Q: How does this nanobody sit on its target, an XRE family transcriptional regulator from Comamonadaceae?

Target: MPRVVANKPQPRDSASGKELERLQQAFGEHLRALRHDRLITIEQLAELAGLHPNYVGSVERGERNLSLFNIWRLAGGLEVSVSQLVETLPARVVKRVRRAG

Starting nanobody: QVQLVESGGGLVQAGGSLRLSCAASGSILSKYLTGWYRQAPGKQRELVAAINKSGRIKYADSVKGRFTLSRDNAKNTVYLQMNSLKPEDTAVYYCNVDGGRTYWGQGTQVTVSS

Predicted starting complex, target first:
Amino acid sequence: MPRVVANKPQPRDSASGKELERLQQAFGEHLRALRHDRLITIEQLAELAGLHPNYVGSVERGERNLSLFNIWRLAGGLEVSVSQLVETLPARVVKRVRRAG
Amino acid sequence: QVQLVESGGGLVQAGGSLRLSCAASGSILSKYLTGWYRQAPGKQRELVAAINKSGRIKYADSVKGRFTLSRDNAKNTVYLQMNSLKPEDTAVYYCNVDGGRTYWGQGTQVTVSS
Repeated sequence: MPRVVANKPQPRDSASGKELERLQQAFGEHLRALRHDRLITIEQLAELAGLHPNYVGSVERGERNLSLFNIWRLAGGLEVSVSQLVETLPARVVKRVRRAG
Repeated sequence: QVQLVESGGGLVQAGGSLRLSCAASGSILSKYLTGWYRQAPGKQRELVAAINKSGRIKYADSVKGRFTLSRDNAKNTVYLQMNSLKPEDTAVYYCNVDGGRTYWGQGTQVTVSS
């Protein structure tokens, strides 16, 4: 029986799960746009970043919650800064506890 | 899902020309990195040419100046014009769409005789 090692975060509630999906989708779409702009295939980016092509593909499809280390490796592979790689991520809107006055 | 259909391959003498076409079943060619790969007998598949959504194009060094990639968004088709063909260009040519998943056509044979 094949064993699938899933490194999926388990959100604590449905709102956190939706936030995570939104974040992963936004990162993946931006990564793909940067990679396409540089005319680099998934296999080429994976080689430059030292990652497996299947992993890079899954990131672009919004299926991965990346470590800071892997974000840094992808930025290096694209020859962009980490800030450029994350610049399109949505701002998180949090429910504030308001104080009177 | 996505289907890619290549056409235009065949047998041609060295110095001749062929034009390959790849028609997609959806409006995906203008969204993703799209292009052509080739695989000669006993060799690994290699990139020939790719075009991104903004229209920028990359060619393998071995085909620069001889091959021209173009895209017709209205027909959802990409073309590879191959001029000054050499026996070394003999291969199966594959249309490819690279958008986080990789989609491949069935391939079209190009044979260049000396």

A: Its three CDR loops meet the target's R32 to I42 stretch, and CDR3 also reaches target R61. Numbering is sequential along each chain, with no antibody scheme. All structures and outcomes here are computed, not measured.

Q: What does L33T+D98G do to the nanobody?

A: L33 in CDR1 rests against target H36, L39, I40 and T41. D98 in CDR3 salt-bridges target R35 and contacts H36, T41 and I42. The mutant scores below the start and has no reliable pose. Lost packing or lost charge pairing could be responsible.

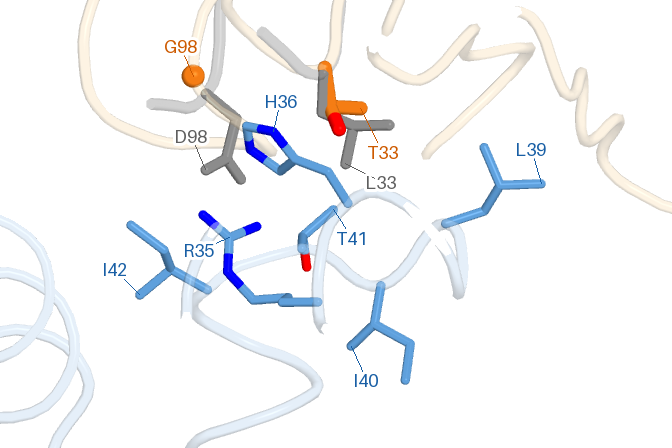
L33T+D98G is overlaid on the earlier pose near target R35, H36 and L39, with old side chains gray, new ones orange and target residues blue. Each close-up shows one of several predicted models, with close polar atoms joined by dashes; some don't hold up in repeat predictions, and the text doesn't count them.

Q: And R56S+R101K?

A: R56 in CDR2 hydrogen-bonds to target D37's backbone and touches L39, while R101 in CDR3 lies against the similarly positive target R61. This scores below the start, with uncertain placement. Serine may be too short for that bond, and lysine keeps the repulsion.

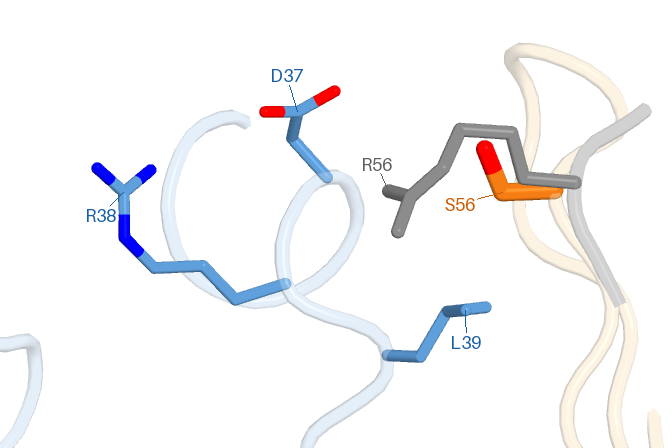
R56S is overlaid on the earlier pose beside target D37, R38 and L39.

Q: What about G99D+R101E?

A: G99's backbone bonds to target R32, and R101 meets target R61. The pair scores below the start, without a dependable pose. Acids seem suited to these arginines, but the loop may need glycine's flexibility at 99.

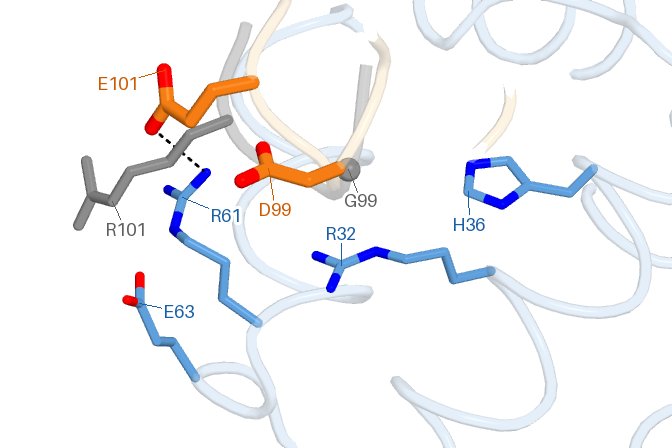
G99D+R101E appears with target R32, H36, R61 and E63.

Q: How does D98E+G99L fare?

A: It alters the residues bonded to target R35, H36 and R32, and scores below the start. No clear pose emerges; larger side chains may crowd this turn.

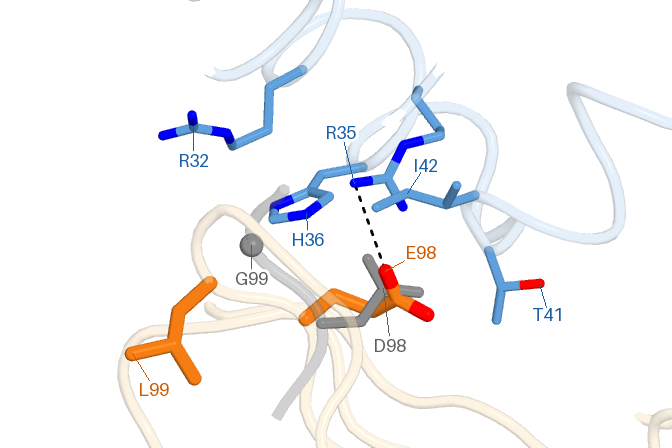
D98E+G99L is shown near target R32, R35 and H36.

Q: And N52F+R101K?

A: N52 in CDR2 bonds to target H36's backbone and touches L39; R101 adjoins target R61. The mutant scores below the start and cannot be placed reliably. Phenylalanine's inability to make asparagine's hydrogen bond may matter.

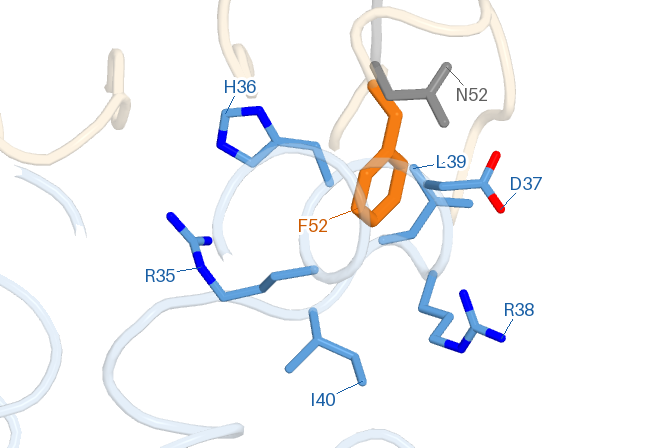
N52F is overlaid on the earlier pose near target H36, D37 and L39.

Q: What happens with Y32N+G100P?

A: Binder Y32 leans on target R32 and H36, and G100's backbone bonds to target R61. This scores above the start and becomes the running best. N32 only grazes those partners, while P100 keeps the bond and presses against target R32 and R61. G99's backbone bond moves from target R32 to R35. Proline may steady the loop, though neither mutation is tested alone.

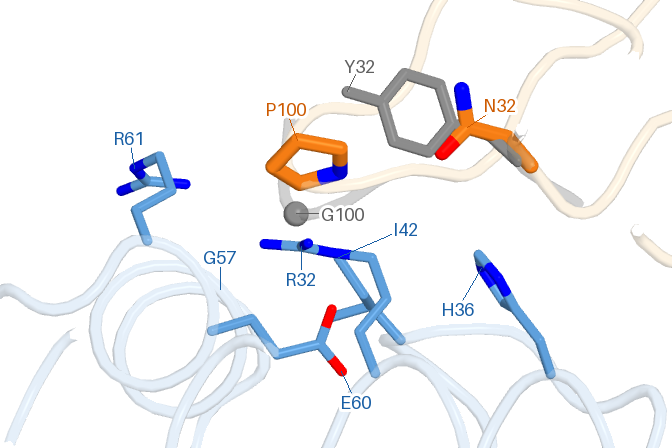
Y32N+G100P appears with target R32, H36 and R61.

Q: From there, I51A+P100V?

A: I51 in CDR2 only brushes target L39; P100 contacts target R32 and R61. The result scores below the running best, its pose unresolved. Valine may loosen CDR3, or alanine may weaken CDR2's internal support.

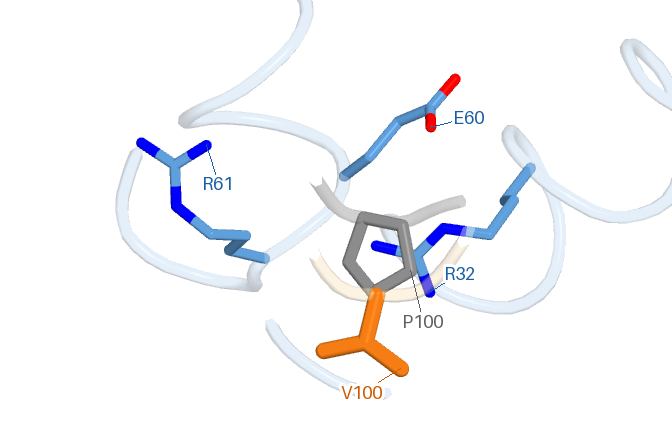
P100V is shown beside target R32, E60 and R61.

Q: What about L33D alone?

A: L33 sits against target H36 and the L39 to T41 loop. Aspartate there scores far below the running best. No pose is trustworthy, but burying a charge against this partly oily patch is probably costly.

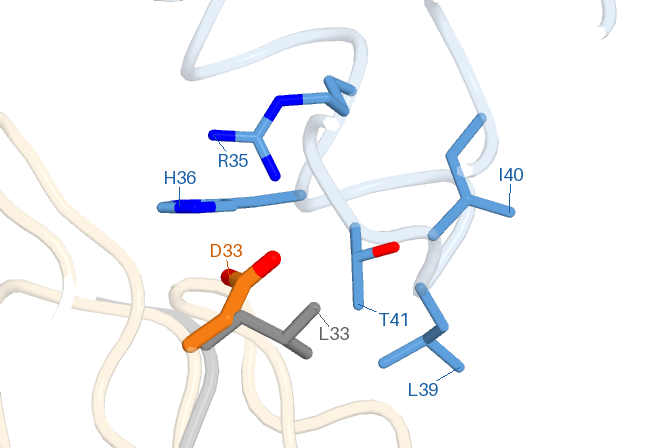
L33D is overlaid on the earlier pose by target H36, L39, I40 and T41.

Q: And T102D?

A: T102 in CDR3 scarcely reaches target I42. The mutant scores above the running best and replaces it. D102 makes no stable target contact. D98 gains a hydrogen bond to target H36 but leaves T41, and L33 loses its packing with target L39 and I40. These contacts do not readily explain the gain.

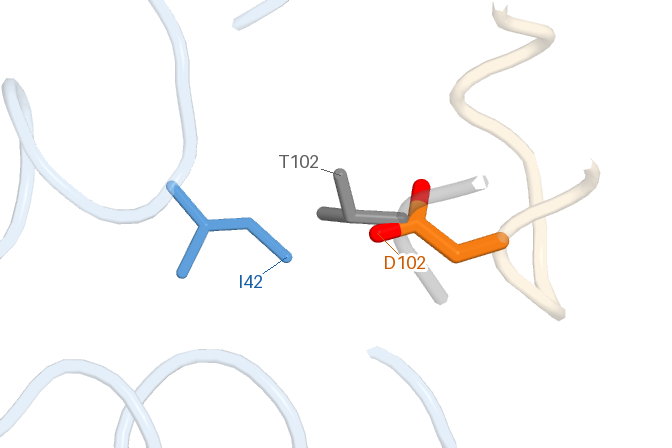
T102D appears with target I42.

Q: What does I51F+I57F do?

A: Both CDR2 isoleucines only skim target L39. This scores far below the running best, with no settled pose. Such marginal contacts explain little; the bulky rings may distort the nanobody itself.

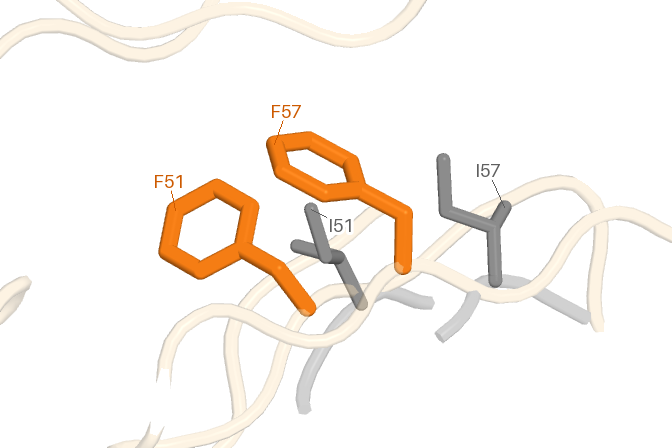
I51F+I57F is shown with no target residue close enough to draw.

Q: How about L33V+R101Y?

A: L33 now rests on target H36, and R101 still faces target R61. Scoring above the running best, this pair is carried forward. V33 touches target H36 and L39, while Y101 lies against R61 without the like charge. Better fit, relieved repulsion or both could account for it.

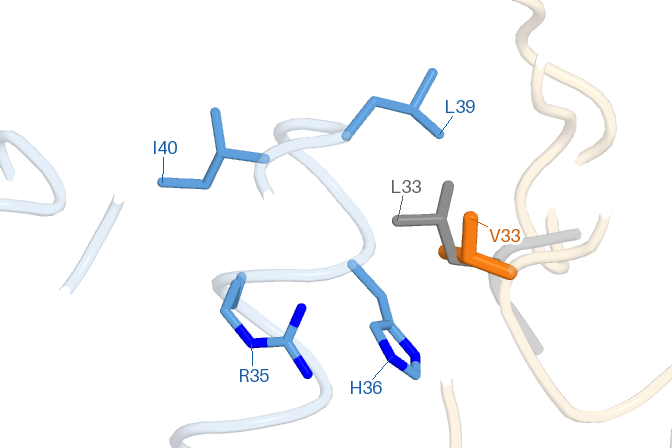
L33V appears among target R35, H36, L39 and I40.

Q: And N52D+Y101R?

A: N52 bonds to target H36's backbone, and Y101 meets target R61. The mutant scores far below the running best and lacks a credible pose. Aspartate cannot donate asparagine's hydrogen bond, and arginine probably restores the repulsion.

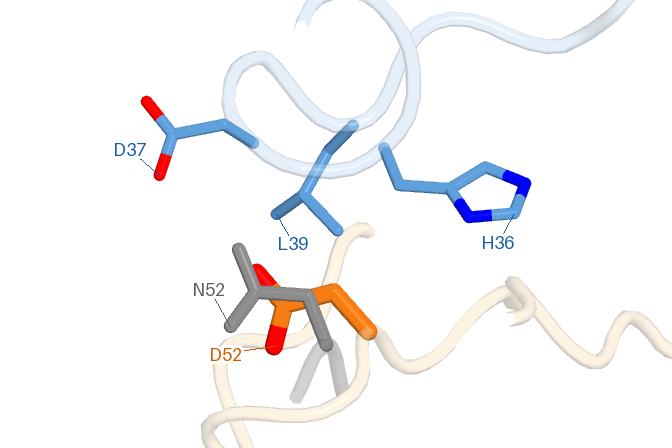
N52D is shown near target H36, D37 and L39.

Q: What comes of I51L+P100S?

A: I51 grazes target L39, while P100 touches target R32 and bonds to R61. Together they score far below the running best, leaving placement uncertain. Altered CDR2 packing or a floppier CDR3 could contribute.

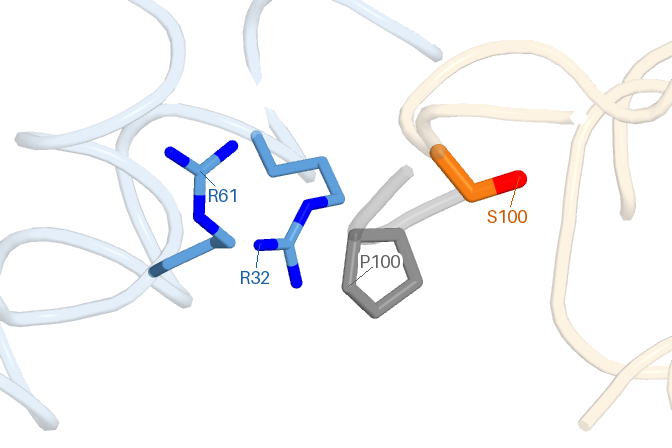
P100S is overlaid on the earlier pose beside target R32 and R61.

Q: And V33M+P100K?

A: V33 contacts target H36 and L39, and P100 target R32 and R61. This scores about level with the running best, which stays. M33 keeps both contacts; K100 lies against both arginines without the backbone bond. Preserved packing may explain the tie, so proline does not appear essential.

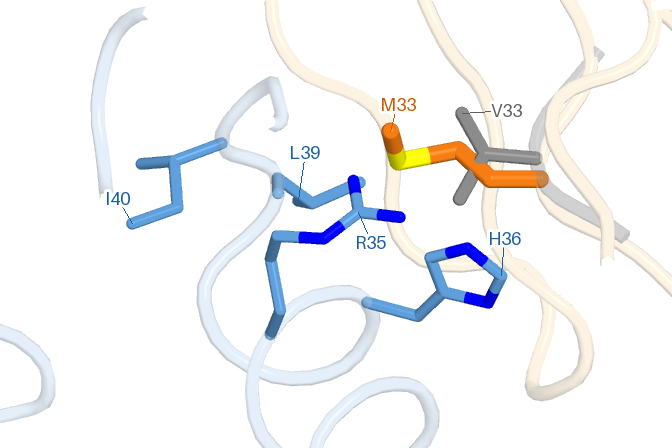
V33M appears among target R35, H36, L39 and I40.

Q: What about I51Y+N52K?

A: I51 lies at the edge of target L39, and N52 touches it while bonding to target H36's backbone. The mutant scores far below the running best, with no convincing pose. Both replacements may be too large for this part of CDR2.

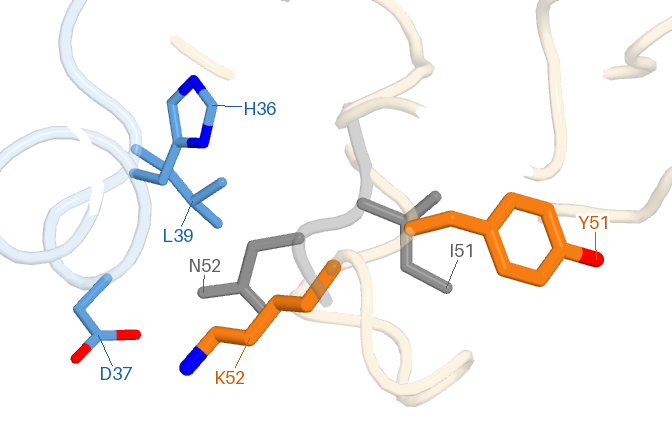
I51Y+N52K is shown with target H36, D37 and L39.

Q: How does R56K+D98T fare?

A: R56 bonds to target D37's backbone and touches L39. D98 salt-bridges target R35 and bonds through its backbone to H36. The pair scores above the running best and is kept. K56 retains its contacts and adds a salt bridge to target D37. T98 hydrogen-bonds to target R35, keeps the backbone bond to H36 and touches T41.

Elsewhere, framework Y37 bonds to target Q44, G99 regains its bond to target R35, and P100 settles against target R61, while K58 loses a bond to target L39's backbone. The added contacts plausibly outweigh the losses, though neither mutation can take sole credit.

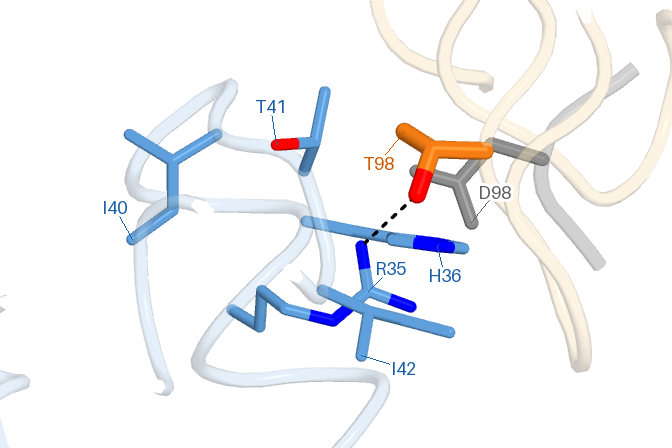
D98T appears with target R35, H36, T41 and I42.

Q: Which design comes out best overall?

A: The one carrying Y32N+L33V+R56K+D98T+G100P+R101Y+T102D. It scores far above the start, and its interface is predicted with confidence.

Final nanobody: QVQLVESGGGLVQAGGSLRLSCAASGSILSKNVTGWYRQAPGKQRELVAAINKSGKIKYADSVKGRFTLSRDNAKNTVYLQMNSLKPEDTAVYYCNVTGPYDYWGQGTQVTVSS

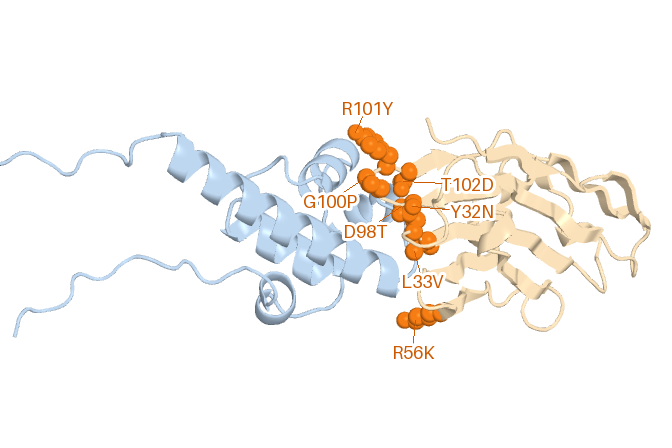
The final complex shows the target in pale blue and the nanobody in pale orange, with mutated side chains as orange spheres.

Q: So what does this target want from a binder?

A: The predictions favor a hydrophobic side chain at binder position 33, against target H36 and L39. In CDR2 they favor asparagine at 52, bonding to target H36's backbone, and a positive residue at 56, reaching target D37.

In CDR3 they favor a small polar residue at 98 and glycine at 99 for target R35, then proline at 100 and uncharged, aromatic tyrosine at 101 against target R61. Aspartate is favored at 102, where in the final model it bonds to the backbone of target I42 and E43, despite E43's like charge.

The clearest thing to avoid is an acid at 33. Every mutant altering binder I51, N52 or G99 also scores below its parent, although each carries a second mutation, so those warnings are less certain.